# Mutating a minibinder against a DUF2249 protein

The target, a DUF2249 domain-containing protein from Actinomycetes: MTANELDVRELRKPDKHPTIFAAYGALQVGESFVLVNNHDPKHLREEFEADYPGGYEWEYLDKGPVWRIRIGKLSDTPPPVRRGHHELVLESPQSTARQEI

The starting 77-residue minibinder: QEEEEEEVRRLFRLITIILRIYSRLRYRLRYAAKYAGENEQGGRRRYRRYYRDIQIIRIIIYRLLRRLRRLLRRLLQ

The two are predicted to dock like this:
């Protein structure tokens, strides 16, 4: 098996994000893995930006029909308190609740 | 039959990768207290994240192994 590909197409939808974040958590600084998915994981990218601003890499290697994205770790800074990040958008007059996946 | 054999191969590869992730997270969990000594808040958040991820990954591995066992039974019948 290639060491740095994580193919989540075989995972149930609720299991995809936890597995991907676990894979990221297991990385050393300077390491990366390739996410393999059947669609553009836009919500996942939003979660990475919320949790690890400035600390991760995101590079599209293929954009379909099989999507391949290299996700790398640039810093080992612990994630911020999740509640605080999810609440930043709620100040608009017509607030939309933050979605869990 | 051929589709099921391909699924077994993909599933086995996925389980293997997730077991590696699990092993690396267990290693990092053991050393999370080291980070707490220099950055207590950061170390506690990292410890909780690794612990949660490990619990979730154990459940995922279990489900994948059950699925693999079911597929193998069908192929060996």
């Amino acid at each position: 098996m290639t060491a740095n590909e994580l193919d989540v197409r075989e995972l149930r939808k609720p299991d995809k994000h936890p597995t991907i974040f676990a894979a990221y958590g297991a990385l050393q600084v300077g390491e990366s893995f390739v996410l393999v998915n059947n669609h553009d994981p836009k919500h996942l990218r939003e979660e990475f930006e919320a949790d690890y601003p400035g600390g991760y890499e995101w590079e599209y290697l293929d954009k379909g029909p099989v999507w391949r994205i290299r996700i790398g770790k640039l810093s080992d800074t612990p994630p911020p308190v999740r509640r605080g990040h999810h609440e930043l958008v709620l100040e608009s007059p017509q607030s939309t609740a933050r979605q869990e996946i | 039959q051929e589709e099921e054999e391909e699924e077994v191969r993909r599933l086995f590869r996925l389980i293997t990768i997730i077991l590696r992730i699990y092993s690396r997270l267990r290693y990092r969990l053991r050393y999370a207290a080291k980070y707490a000594g220099e950055n207590e808040q950061g170390g506690r958040r990292r410890y909780r994240r690794y612990y949660r991820d490990i619990q979730i990954i154990r459940i995922i591995i279990y489900r994948l192994l059950r699925r693999l066992r079911r597929l193998l039974r069908r192929l060996l019948q």

Two binder helices cover the site. Its center is a target helix bearing Thr19, Ala22, Ala23 and Ala26, whose small side chains offer a shallow surface. Nearby lie the target's Leu11 and its charged Glu10, Arg12, Asp15 and Glu31.

All structures and outcomes here are a model's predictions, not laboratory measurements. Every mutation is in the binder, and each variant is built on the working design, the best so far.

## Ile17 to Arg, Tyr50 to Ser, Arg67 to Asn

Against the target, this variant is predicted to perform far worse than the starting design, with no reliable pose. Ile17 grazes target Glu5 and Leu6, Tyr50 rests on Gly25, and Arg67 binds Glu10 by a salt bridge and a backbone hydrogen bond. Serine is much smaller than tyrosine and asparagine is uncharged, so several losses may combine.

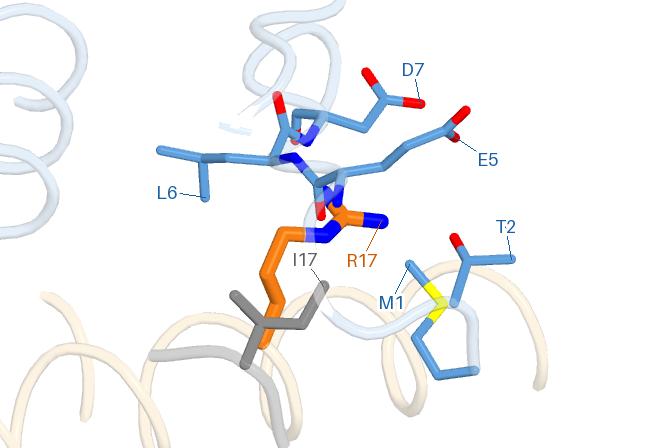
Ile17 to Arg, overlaid on the earlier pose near target Glu5, Leu6 and Asp7, with the old side chain gray, the new orange and target residues blue. Each close-up shows one of several predicted models, with close polar atoms joined by dashes; the discussion ignores those that don't recur across predictions.

## Ile21 to Leu, Arg24 to Ile

Introduced into this binder, the pair is a large predicted setback, leaving its placement uncertain. Ile21 sits on target Ala22 and Ala23, while Arg24 bonds to the Ala26 backbone and pairs with Glu31. An isoleucine side chain can make neither polar interaction, a plausible cause.

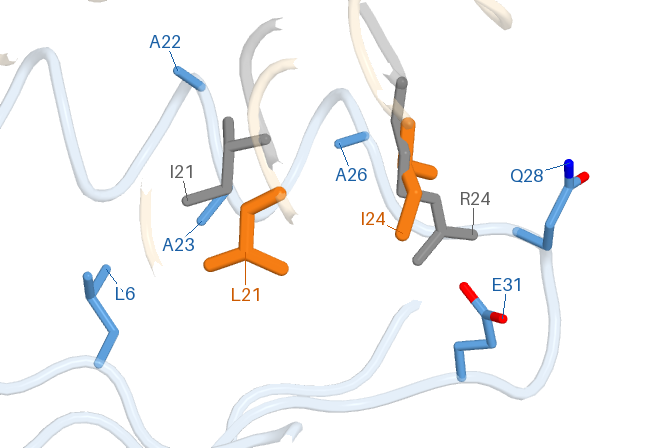
Ile21 to Leu and Arg24 to Ile, overlaid on the earlier pose near target Ala22, Ala23, Ala26 and Glu31.

## Arg46 to Lys, Ile56 to Ala

The way I see it, these mutations are a predicted gain. Lys46 trades arginine's hydrogen bond to the target Asp76 backbone for a salt bridge with its side chain, and still touches Pro78. Ala56 only brushes Pro18, where isoleucine packed, so that packing seems dispensable. Neither earns sole credit, and both enter the working design.

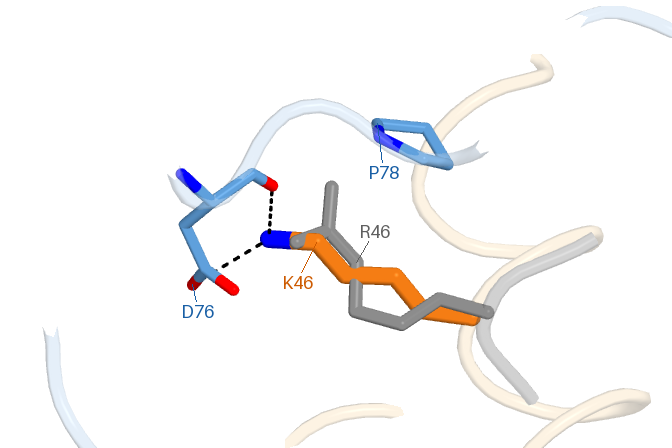
Arg46 to Lys beside target Asp76 and Pro78.

## Ile21 to Val, Ile60 to Lys

When these are introduced, predicted binding is greatly weakened and no dependable pose emerges. Valine trims the contact point for target Ala22 and Ala23. Ile60 lies against Asp15, and although lysine might pair with that acid, a charge may fit poorly in a packed position.

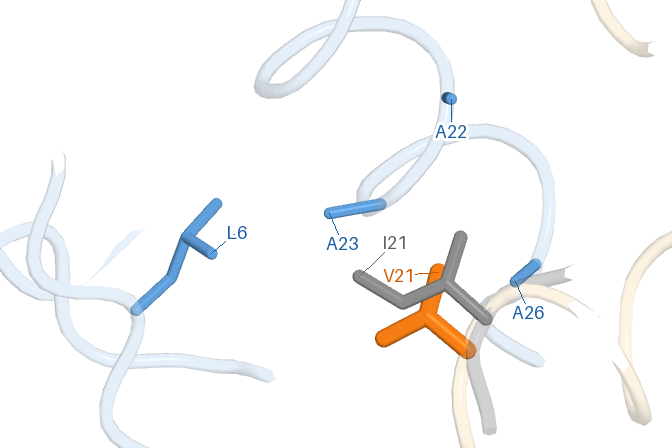
Ile21 to Val, overlaid on the earlier pose near target Ala22 and Ala23.

## Leu25 to Met, Arg49 to His

Versus the working design, this variant is predicted to be the weaker binder. Met25 keeps target Ala22 and Ala26 but loses Gly25. His49 lies against Pro78 and Pro79, giving up arginine's salt bridge to Asp51 and hydrogen bond to Tyr52. The binder also shifts, breaking the Lys46 salt bridge.

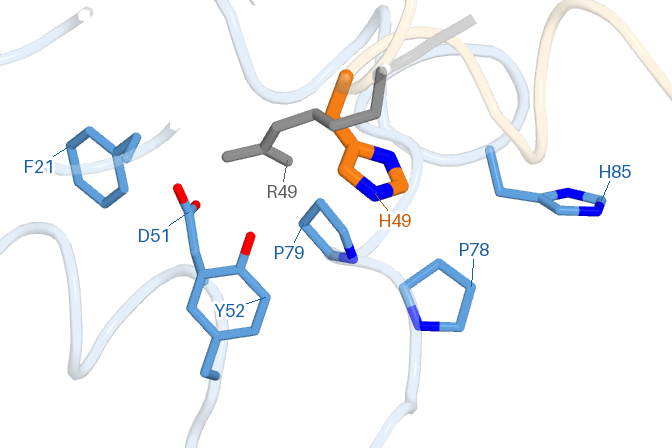
Arg49 to His among target Asp51, Tyr52, Pro78 and Pro79.

## Glu7 to Lys, Ala56 to Thr, Arg63 to Lys

This variant is predicted to perform on par with the working design. Lys7 removes a like-charge pairing with target Glu10, Thr56 still only skims Pro18, and Lys63 preserves the Asp15 salt bridge. Binder Arg49 and Arg67 lose their salt bridges, so gains and losses may cancel. The working design stays.

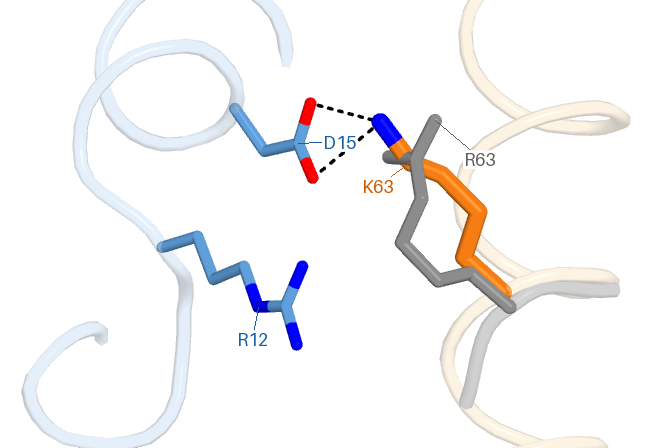
Arg63 to Lys beside target Arg12 and Asp15.

## Arg49 to Pro, Arg52 to His, Arg67 to Met

Together, these are a major predicted setback, and the model cannot place the binder confidently. Arg52 has no stable partner, but the other mutations remove charges that pair with target Asp51 and Glu10. Proline, lacking a backbone NH, may also disrupt the second helix.

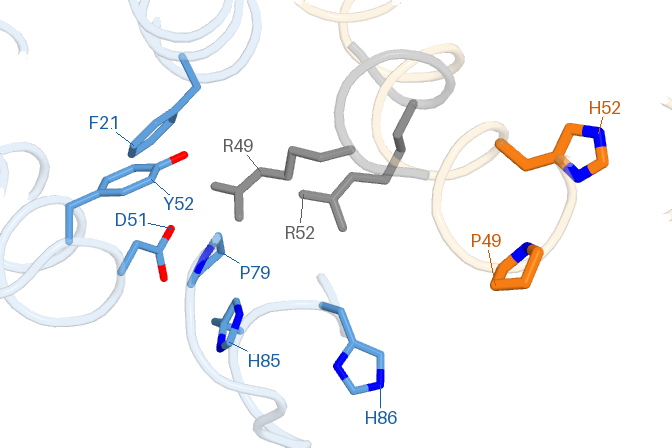
Arg49 to Pro and Arg52 to His, overlaid on the earlier pose near target Asp51, Tyr52 and Pro79.

## Leu14 to Ile, Ile21 to Met

I read this pair as a large predicted loss. Ile14 still meets target Leu11, and Met21 still covers Ala22 and Ala23. Binder Tyr50 leaves Gly25, but the contacts hardly explain so steep a drop.

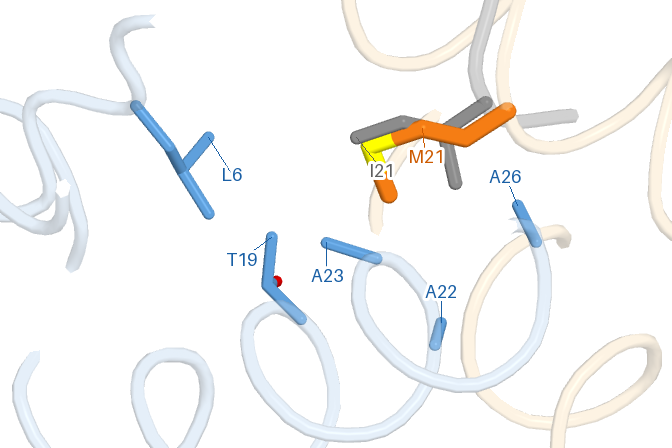
Ile21 to Met near target Thr19, Ala22 and Ala23.

## Ile18 to Asn, Ile21 to Tyr

With these mutations, modelled binding is sharply weakened and the pose is unresolved. Asparagine puts a polar amide where Ile18 packs on target Thr19. Tyrosine may be too bulky for the close approach to Ala22 and Ala23.

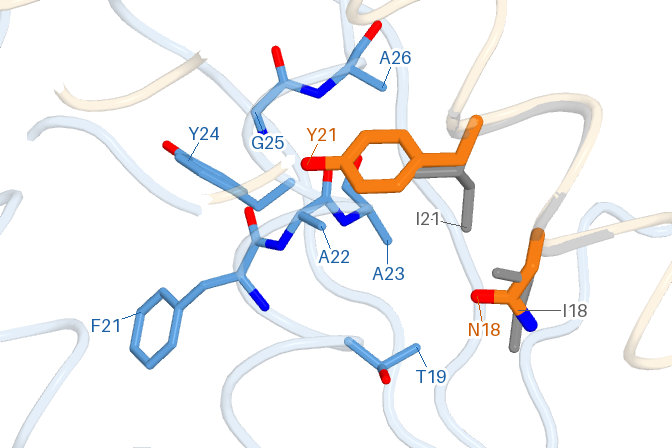
Ile18 to Asn and Ile21 to Tyr, overlaid on the earlier pose near target Thr19, Ala22 and Ala23.

## Ile21 to Met, Arg28 to Leu

Versus the working design, this is probably a far weaker binder, with no trustworthy predicted pose. Leucine cannot reproduce Arg28's hydrogen bond to the target Ala26 backbone. Met21 has now appeared in two poor variants, which casts suspicion on it without isolating it.

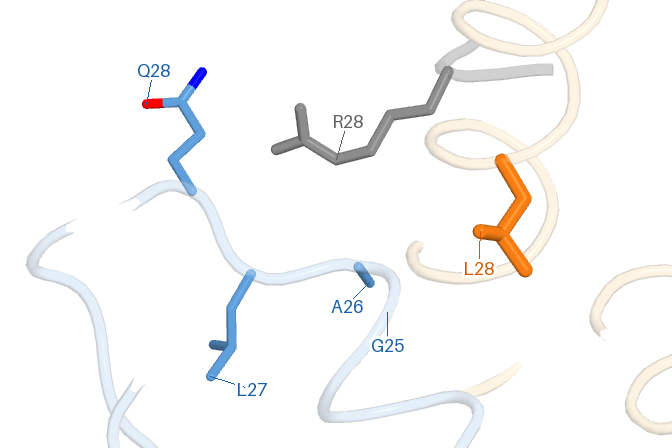
Arg28 to Leu, overlaid on the earlier pose near target Ala26 and Leu27.

## Glu7 to Lys, Ile17 to Phe, Ile21 to Val

Against the target, this variant is predicted to perform better than the working design. Where Ile17 made glancing contact, Phe17 packs against target Asn4, Glu5, Leu6 and Phe33, its broad ring spanning the strand surface. Val21 retains Ala22 and Ala23, and Lys7 again relieves the like charge near Glu10.

The ring is the likeliest contributor, though it is not tested alone. Valine's presence here also suggests that Lys60 caused the earlier pair's trouble. All three mutations join the working design.

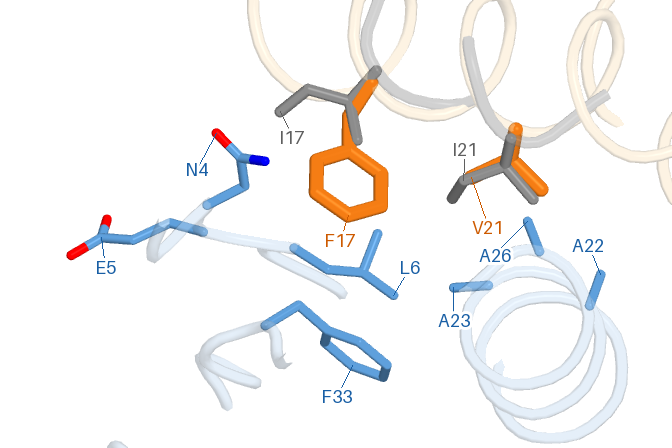
Ile17 to Phe and Ile21 to Val near target Asn4, Glu5, Leu6, Ala22, Ala23 and Phe33.

## Lys7 to Thr, Arg45 to Met, Leu64 to Gln

In this binder, the trio is a severe predicted setback, without a convincing pose. Lys7 scarcely reaches the target and Arg45 has no consistent contact. Suspicion therefore falls on polar glutamine replacing Leu64, a hydrophobic partner of target Leu11.

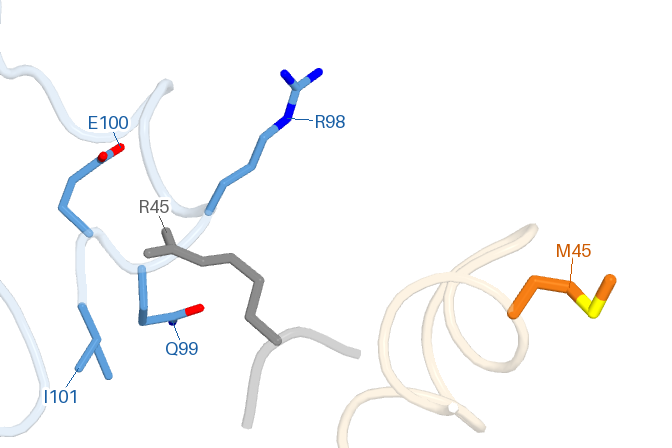
Arg45 to Met, overlaid on the earlier pose near target Arg98, Gln99, Glu100 and Ile101.

## Ile60 to Met, Arg67 to Lys

As I see it, these amount to a predicted loss. Met60 keeps target Asp15 and adds Leu11, while Lys67 preserves both polar links to Glu10. The contacts do not explain the decline, although flexible methionine may cost more to hold in place.

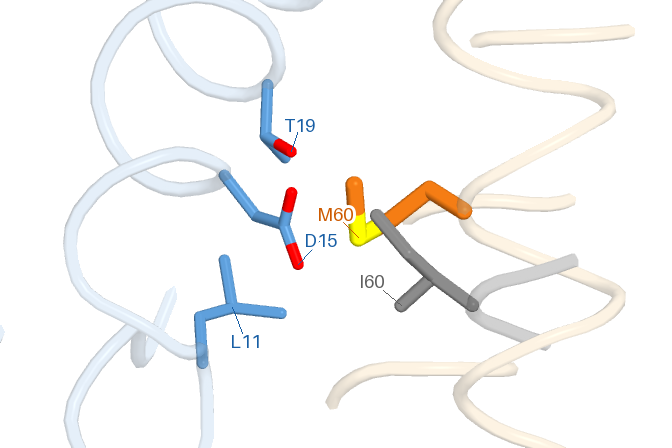
Ile60 to Met near target Leu11, Asp15 and Thr19.

## Phe17 to Asn, Arg45 to Asn, Arg63 to Asp

When these are introduced, predicted binding is much weakened. The binder moves, and Asn17 merely grazes target Ala22, abandoning the ring's strand contacts. Asp63 loses the salt bridge to Asp15, which it would tend to repel. Position 45 still has no steady partner.

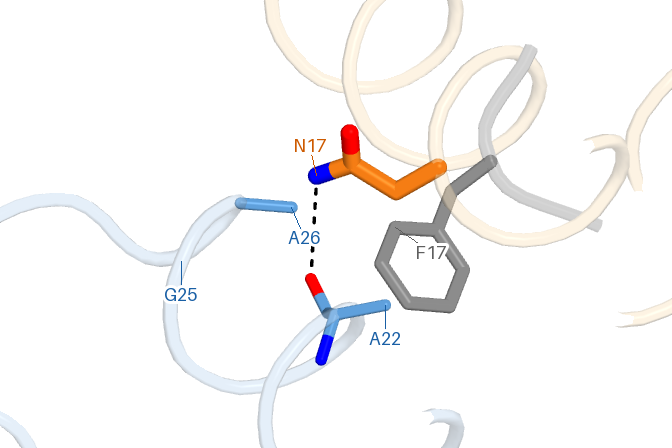
Phe17 to Asn near target Ala22, Gly25 and Ala26, with the old binder overlaid on the new pose.

## Leu25 to Lys, Leu64 to Phe

Versus the working design, this variant is expected to bind far more weakly. Lys25 retains only target Ala26, losing Ala22 and Gly25, while the larger Phe64 reaches Thr19 as well as Leu11. The pose shifts, and binder Val21 and Asp53 both leave Ala22. The extra reach apparently cannot offset disturbed central packing.

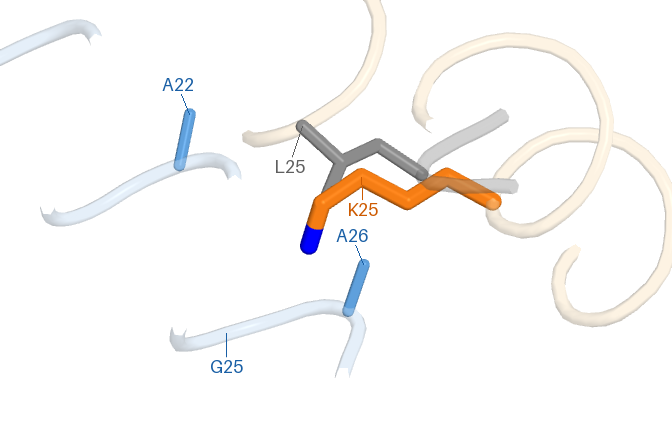
Leu25 to Lys beside target Ala22, Gly25 and Ala26.

## Thr16 to Ala, Tyr47 to Ile

This variant's predicted performance matches the working design's. Neither position holds a steady target contact before or after, which probably explains the tolerance. The mutations are not carried forward.

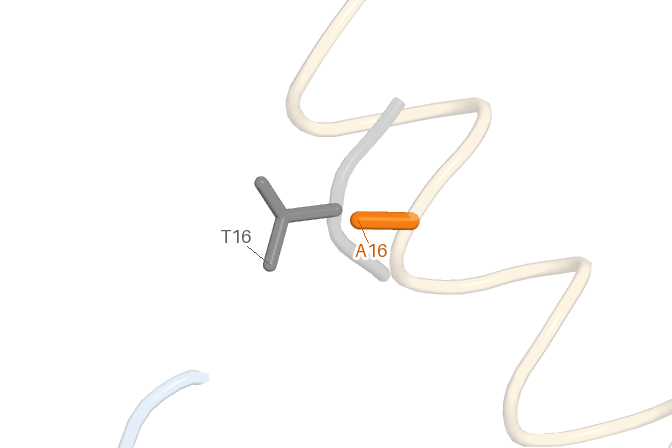
Thr16 to Ala, with no target residue close enough to draw.

## The final design

The best design carries Glu7 to Lys, Ile17 to Phe, Ile21 to Val, Arg46 to Lys and Ile56 to Ala. It has a confidently modelled interface and is predicted to bind better than the start.

Its sequence: QEEEEEKVRRLFRLITFILRVYSRLRYRLRYAAKYAGENEQGGRRKYRRYYRDIQAIRIIIYRLLRRLRRLLRRLLQ

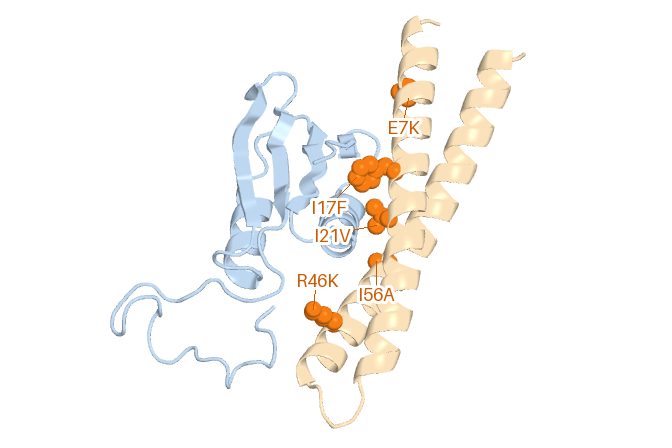
The final complex, target pale blue and binder pale orange, with side chains that differ from the start as orange spheres.

## What the target wants

The predictions favor a close-fitting hydrophobic center: binder Val21 or Ile21, Leu25 and Ile57 over the target's alanines, Ile18 on Thr19, and Leu14 and Leu64 on Leu11. They also favor aromatic Phe17 against the strands around target Leu6 and Phe33, and Ile60 beside Asp15.

Around this center they favor positive charges: binder Arg10 and Arg67 at target Glu10, Arg24 at Glu31, and arginine or lysine at position 63 facing Asp15. Binder Arg28 hydrogen-bonds to the backbone of target Ala26 and Leu27, and Arg49 to Tyr52. Binder positions 16, 47 and 56 appear forgiving.

The predictions disfavor polar residues at the hydrophobic positions, long or bulky ones at position 21, and removal of the interface's positive charges. Since mutations always come in groups here, each of these preferences remains an inference.